Substitutions in a minibinder against ATPase inhibitor subunit zeta

The target was ATPase inhibitor subunit zeta from Skermanella.

Target sequence: MYPSTERQNGIEAQFSLGQQLLFRAQVRRARRLAAWAAGKRRLTPSQASEYADVLVGLQMEPRGNRLIVDRVYLDLVRDGLDMPRALVEREAEHLLTLAEAEIGEAGAPAPRHALA

Starting binder: MSKREQLERAARDLEEPIETLEAARRRGRPDPRMLEMLRRAIEFLLRSVAQIDPALVPFREEYASRPANLSEEISALRRFYREVRRRAAAA

Backbone model:
């Protein structure tokens, strides 16, 4: 007797769960970094949505972790904001830590009541 | 956690991957490795959701069998997402 379903699932699970969770956290971090910068830049809600889309797209490119920080820094400088690149880097690291905690909890607690 | 709550959470978990695929399509330059990682995360989510509600299995299989390009892939995911939402509302 051969558990073929279990064998197939085992083969299909060749990618580590940890790598998948980290990737999801990096994308969420990119979106949240865009929201943080949009607040600094005083973008309208529509502009903030577009900005988040740009950063998430950049996250999907080679060296996306670096590209999103570079783009945010340049945009802040272009808008005349006195923001050291290191502060953007620190915020990106902070937001990644938060996103990892949310996603790494594996089924992070959903509100028992969807509406408060 | 009730079936309704599980499906509602599943719908929320699917929103980010769908939006990410759309952003990647609009940029037109996604790294093939990043797309592979995103697809693996999506496949994991779809299998988990289909275990909650087996009526979603045909929609997962449509995603698995169809996408010739990113636009078709996104369309299949949106159909899965909409069905998850519909079934959550009925649960």
């Amino acid at each position: 007797m051969y558990p073929s379903t279990e064998r197939q699932n085992g083969i299909e699970a060749q990618f580590s769960l940890g790598q998948q969770l980290l990737f999801r956290a990096q994308v969420r971090r990119a979106r949240r970094l865009a929201a943080w910068a949009a607040g600094k830049r005083r973008l309208t809600p529509s502009q903030a949505s577009e900005y988040a889309d740009v950063l998430v797209g950049l996250q999907m490119e080679p060296r996306g972790n670096r590209l999103i920080v570079d783009r945010v820094y340049l945009d802040l400088v272009r808008d005349g904001l006195d923001m050291p690149r290191a502060l953007v880097e620190r915020e990106a690291e902070h937001l990644l830590t938060l996103a990892e905690a949310e996603i790494g909890e594996a089924g992070a607690p959903a509100p028992r009541h969807a509406l408060a | 956690m009730s079936k309704r709550e599980q499906l509602e959470r599943a719908a929320r978990d699917l929103e980010e991957p769908i939006e990410t695929l759309e952003a990647a399509r609009r940029r037109g330059r996604p790294d093939p490795r990043m797309l592979e990682m995103l697809r693996r995360a999506i496949e994991f989510l779809l299998r988990s959701v289909a275990q909650i509600d087996p009526a979603l299995v045909p929609f997962r299989e449509e995603y698995a069998s169809r996408p010739a390009n990113l636009s078709e892939e996104i369309s299949a995911l949106r159909r899965f997402y909409r069905e998850v939402r519909r079934r959550a509302a009925a649960a």

All structures and binding changes described here were computational predictions, not experimental observations.

Mutant 1. A41L changed a residue in the binder's second helix that rested against target R24. The substitution was predicted to be advantageous and became the working design. The leucine touched both R24 and F23 of the target, so its longer reach probably added useful nonpolar contact, although binder L35 and E36 lost their contacts.

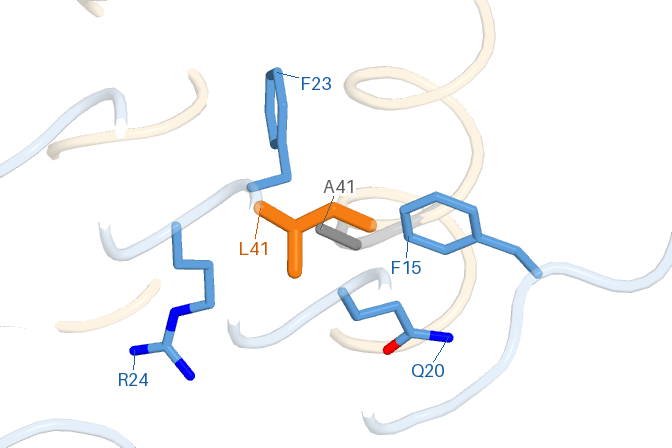
A41L near target F23 and R24, with the old side chain gray, the new one orange and target residues blue. In every panel, a dashed line is a polar contact in that particular model; the text counts only contacts that most of the models share.

Mutant 2. In R9E+A23G+A24V, all in the first helix, R9 had hydrogen-bonded to the backbone of target A106, while A23 and A24 had touched target V56 and M60, respectively. Computed binding went down. The binder shifted, E9 and V24 found no stable partner, and G23 only grazed target D53. Any of the lost contacts could have mattered.

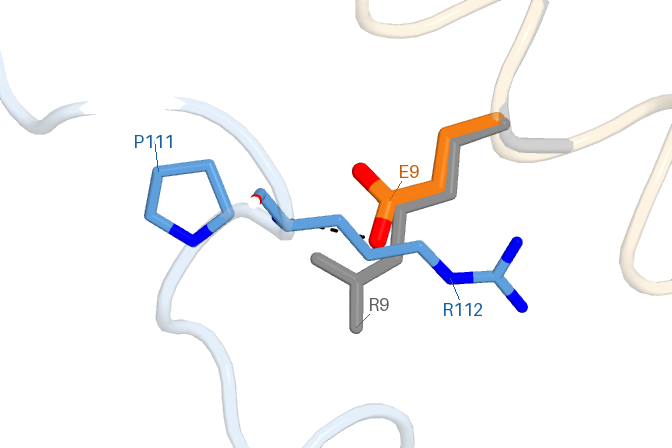
R9E near target P111 and R112, with the old binder overlaid on the new pose.

Mutant 3. L38K replaced a second-helix leucine lying against target F23 and M60. The predicted loss was large, and no reliable binding arrangement emerged. A charged amine was probably too costly to bury between two hydrophobic side chains.

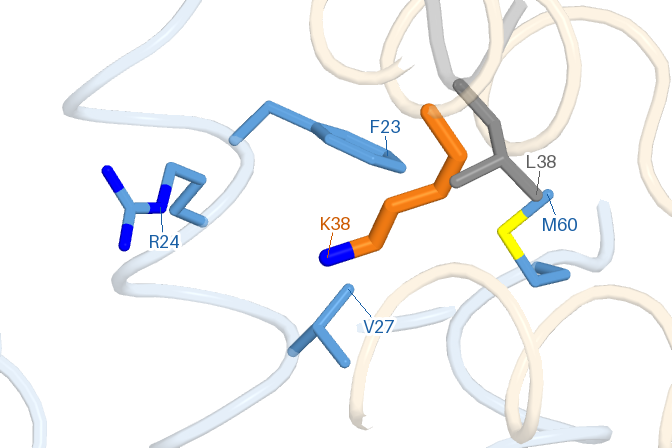
L38K overlaid on the earlier pose, among target F23, R24, V27 and M60.

Mutant 4. Q51E altered a second-helix residue with no lasting target contact. It was predicted to be tolerated, without benefit, and was not kept. The glutamate also stayed clear of the target, which likely explained why its charge mattered little.

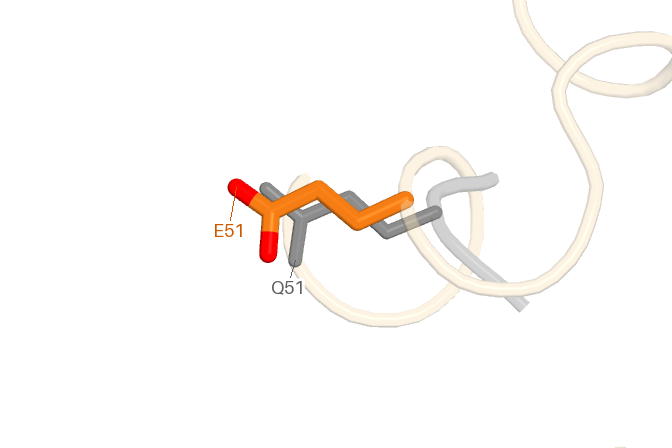
Q51E, with no target residue near enough to show.

Mutant 5. A23R put arginine in place of the alanine that sat against target V56. This was predicted to be severely damaging, and the complex could not be modelled with confidence. Although acidic target D53 was nearby, the site probably lacked room for so long a side chain.

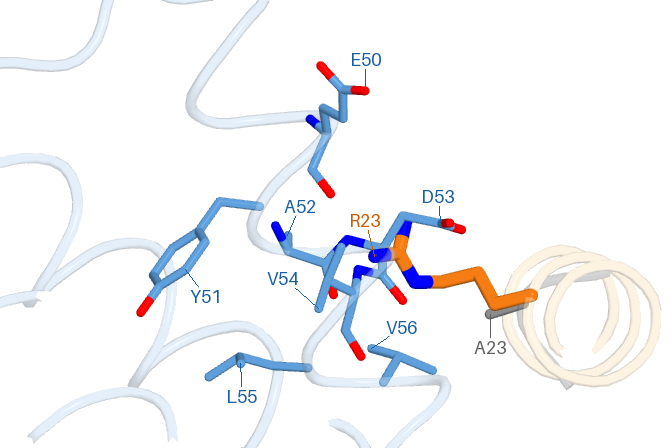
A23R overlaid on the earlier pose, near target D53 and V56.

Mutant 6. R27G+E36R+R40Q involved both contacting helices. R27 had touched target G57 and L58 and formed a salt bridge with E61, E36 had no stable partner, and R40 lay against target F15. Computed binding went up, and this became the working design. In a shifted pose, G27 scarcely reached E61, but binder R33, R36 and Q40 all touched F15, with Q40 also hydrogen-bonding to its backbone. A better hold on this target loop may have outweighed the lost salt bridge, though no substitution was tested alone.

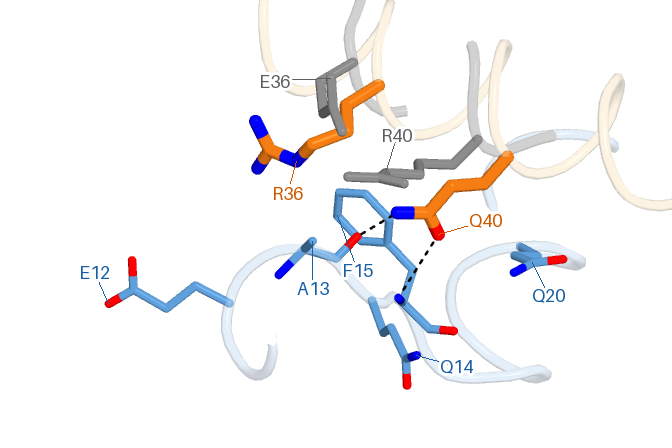
R40Q and E36R near target Q14, F15 and Q20.

Mutant 7. In R29K+M34Y+M37R, loop residue R29 had touched target E61. In the second helix, M34 had met target F23 and M60, and M37 target F15, Q19 and F23. A large predicted loss followed. The binder adopted a different pose, in which K29 had no stable contact, Y34 additionally reached target V27 and V56, and R37 kept only F23. Putting a charge where methionine had spanned two aromatic rings was one possible cause.

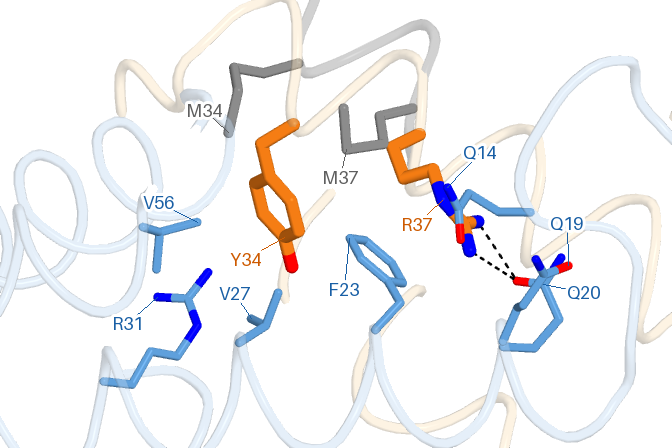
M34Y and M37R near target Q19, F23, V27 and V56, with the old binder overlaid on the new pose.

Mutant 8. E19Q+R33K+L41N changed E19, which grazed target R31; R33, which lay on target F15; and L41, which met target R24 and P111. The result was a predicted gain, carried forward as the working design. The pose shifted, Q19 and K33 kept much the same contacts, and N41 only brushed target Q20 and R24. These contacts did not explain the gain, but leucine was evidently not required at 41.

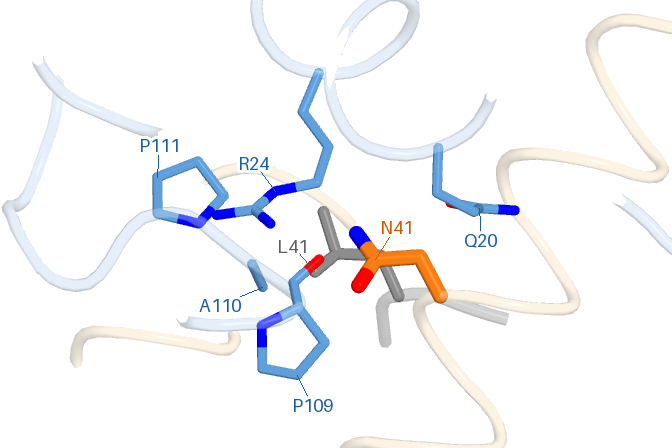
L41N near target Q20, R24 and P111.

Mutant 9. In A23I+M34Y+R60E, A23 had touched target D53 and V56, M34 had touched target F23 and M60, and third-helix R60 had no stable partner. The combination was predicted to be damaging. I23 and Y34 retained those contacts, Y34 added target E61, and E60 remained unengaged. However, the binder shifted and its M37 lost contact with target Q19 and Q20, perhaps because the bulkier side chains altered its seating.

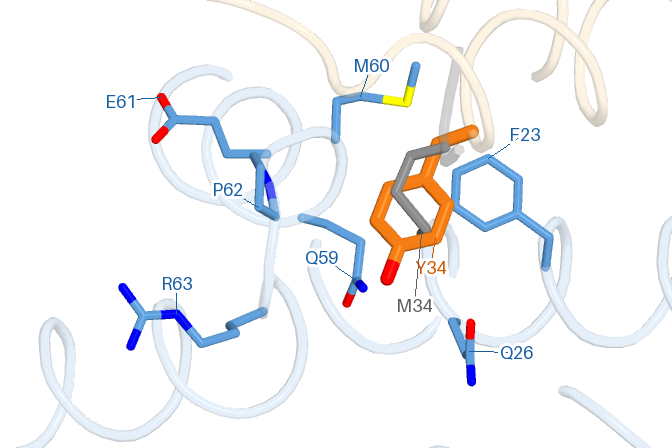
M34Y near target F23, M60 and E61.

Mutant 10. M37R+Q40P+E43L lay along the second helix. M37 had touched target F15, Q19 and F23 and made a backbone hydrogen bond with Q20, Q40 had hydrogen-bonded to the F15 backbone, and E43 had grazed target N9. Computed binding went down sharply, leaving no dependable pose. Proline could have disrupted the helix, and arginine at 37 was again a suspect.

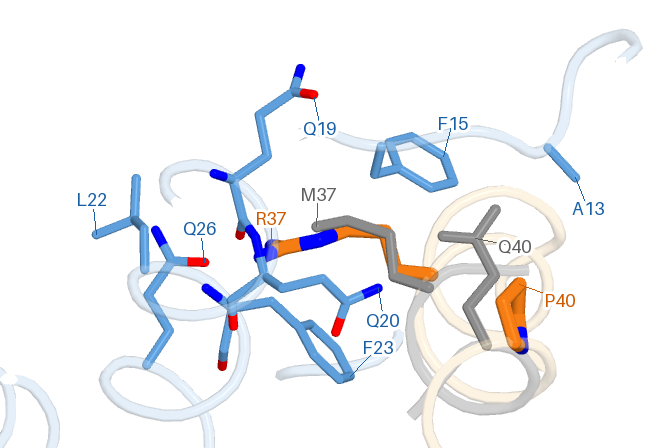
M37R and Q40P overlaid on the earlier pose, near target F15, Q19, Q20 and F23.

Mutant 11. In R29K+Q40R+N41A, R29 had lightly touched target E61 and P62, Q40 had held target F15, and N41 had brushed target Q20 and R24. This gave a predicted loss. In the shifted complex K29 made a salt bridge with E61, but R40 and A41 made only glancing contacts. The new ion pair may not have compensated for losing the hydrogen bond to the F15 backbone.

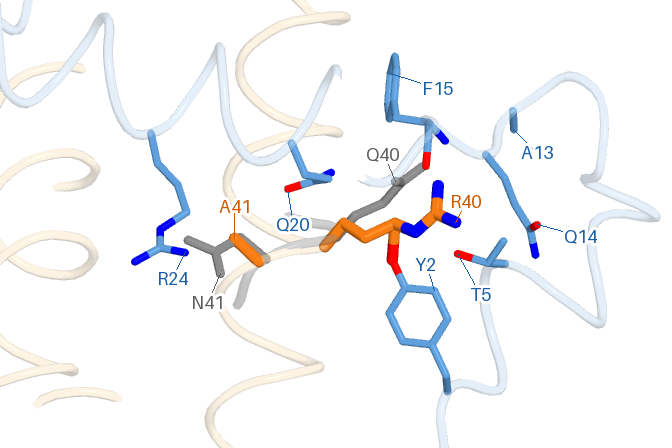
Q40R and N41A near target F15, Q20 and R24.

Mutant 12. P17M+T20V+F44Q changed T20, which nestled against target V27, V56 and M60, along with P17 and F44, neither in lasting contact. Computed binding went down. V20 kept the same neighbors, M17 reached target R24, and Q44 hydrogen-bonded to target Q20. The pose shifted and binder M37 lost its own hydrogen bond with Q20, but the contacts offered no clear cause.

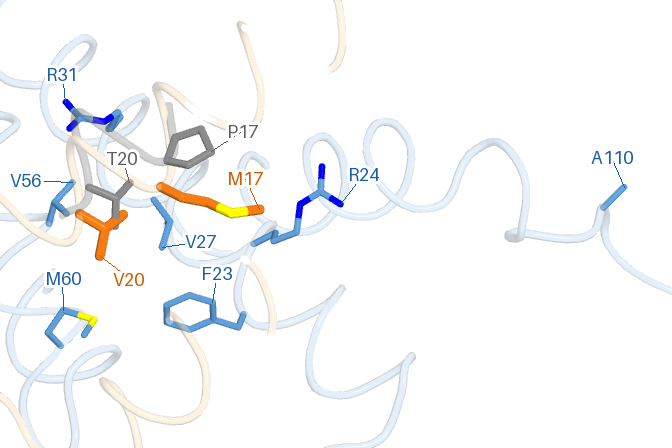
T20V and P17M near target R24, V27, V56 and M60.

Mutant 13. In R26K+R47Y+R60M, first-helix R26 had formed a salt bridge with target D53, while R47 and R60 had no stable partners. The set was predicted to be tolerated, and the working design stayed unchanged. With a shift in pose, K26 paired with target E50 and D53, Y47 hydrogen-bonded to the backbone of target N9, and binder M60 stayed unengaged. Lysine apparently preserved the useful charge, while the added contacts brought no net benefit.

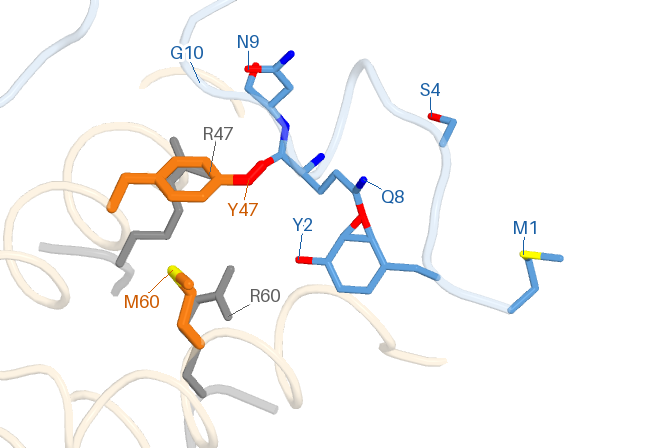
R47Y and R60M, with target Q8, N9 and G10 shown.

Mutant 14. E16D+L38Y+R47D altered E16, salt-bridged to target R28; L38, set against target F23 and M60; and the unengaged R47. It was predicted to be highly damaging. D16 kept the salt bridge and D47 found no partner. Y38 touched target F23, R24 and V27 but not M60, which also lost binder A24 as the pose moved. The larger, more polar tyrosine may have fitted the leucine's site poorly.

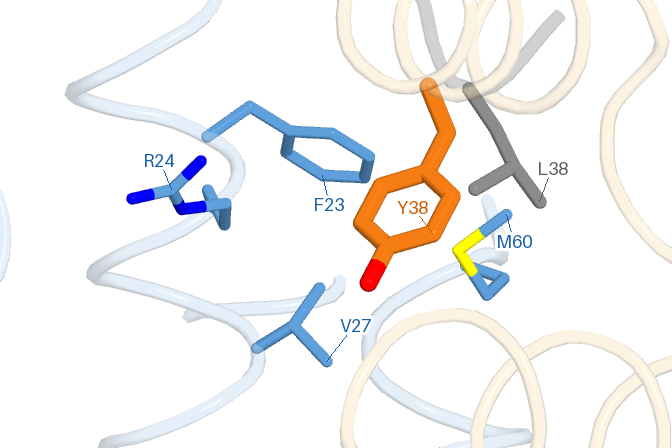
L38Y among target F23, R24, V27 and M60.

Mutant 15. In T20H+R26F+Q40F, T20 had contacted target V27, V56 and M60, R26 had paired with target D53, and Q40 had bonded to the target F15 backbone. The predicted loss was severe, with no trustworthy pose. Histidine may have crowded the threonine's site, and neither phenylalanine could supply the polar interaction it replaced.

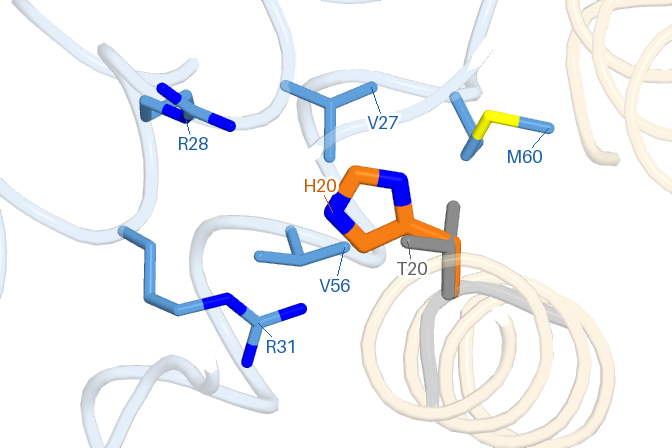
T20H overlaid on the earlier pose, near target V27, V56 and M60.

Mutant 16. D13W+D31F+Q51M changed two residues without stable contacts, D13 and Q51, and loop residue D31, which touched target E61 and P62 and shared a backbone hydrogen bond with target M60. Computed binding went down steeply. F31 retained those contacts and M51 made none, while W13 met target G107, A108 and P109. The shifted binder gained further contacts with this tail, so the loss was not explained by the listed contacts; aspartate may have helped shape the binder's loop.

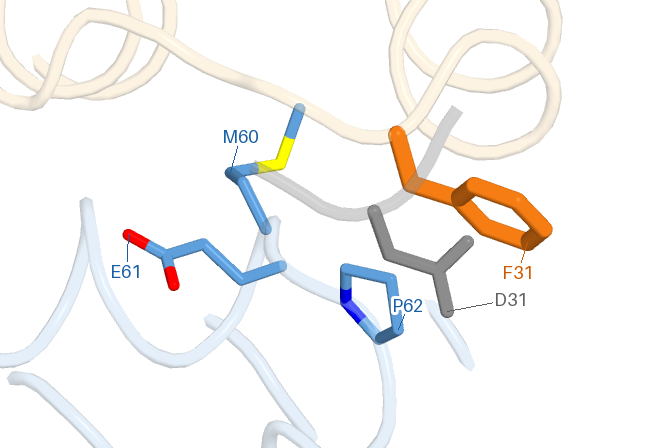
D31F beside target M60, E61 and P62.

Mutant 17. T20V alone changed the threonine lying against target V27, V56 and M60. It was predicted to be damaging. Valine touched the same residues, though the pose shifted. Since the two side chains are similar in size, the hydroxyl probably mattered in a way the contacts did not reveal. This substitution may also have contributed to the loss in mutant 12.

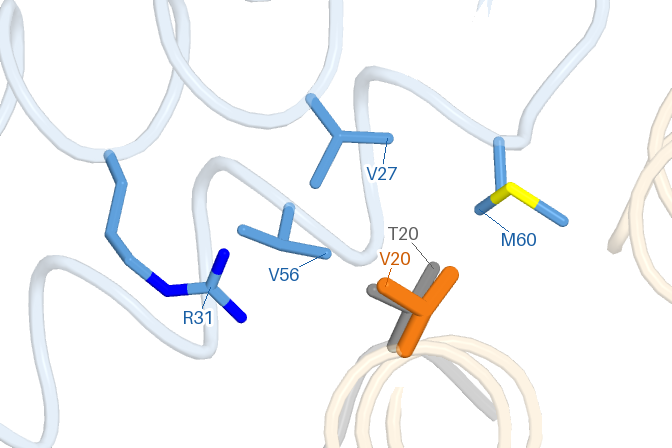
T20V near target V27, V56 and M60.

Mutant 18. In T20W+M37F+Q40H, T20 had occupied the site formed by target V27, V56 and M60, M37 had spanned target F15, Q19 and F23, and Q40 had held the F15 backbone. A large predicted loss resulted, and the binder could not be placed reliably. The rigid rings may have overfilled these sites, but their effects could not be separated.

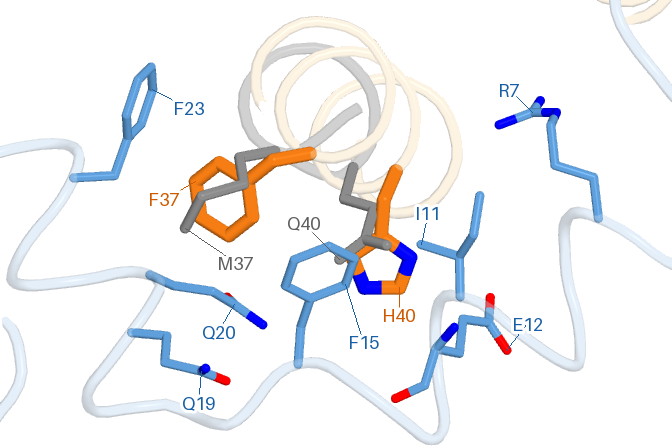
M37F and Q40H overlaid on the earlier pose, near target F15, Q19, Q20 and F23.

The best design overall was mutant 8, which differed from the start by E19Q+R27G+R33K+E36R+R40Q+A41N. Its predicted binding was far better than the starting binder's, and its interface was modelled with confidence.

Final binder: MSKREQLERAARDLEEPIQTLEAARRGGRPDPKMLRMLRQNIEFLLRSVAQIDPALVPFREEYASRPANLSEEISALRRFYREVRRRAAAA

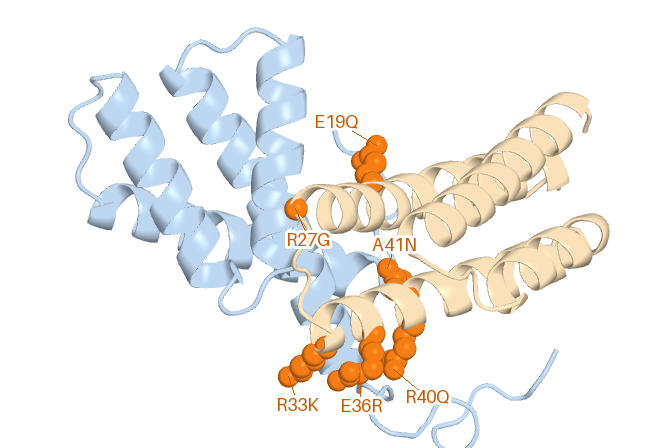
The final complex, with the target pale blue, the binder pale orange and side chains that differ from the start as orange spheres.

The predictions favored a close fit to the target's hydrophobic patch of F23, V27, V56 and M60. This came from small binder residues T20, A23 and A24 and the nonpolar M34, M37 and L38. Single substitutions argued against valine at 20, arginine at 23 and lysine at 38. Combined substitutions cautioned, less directly, against aromatic rings at 20, 34, 37 and 38, against arginine at 37, and against resizing either alanine.

Around that patch, the predictions favored binder Q40 hydrogen-bonding to the backbone of target F15, with the long side chains of K33 and R36 alongside that residue. The best design also kept an acid at binder 16 for target R28, a base at 26 for target D53, and D31 in the loop whose backbone met target M60. Salt bridges to target E61 appeared dispensable, and added contacts with either end of the target chain did not by themselves signal better predicted binding.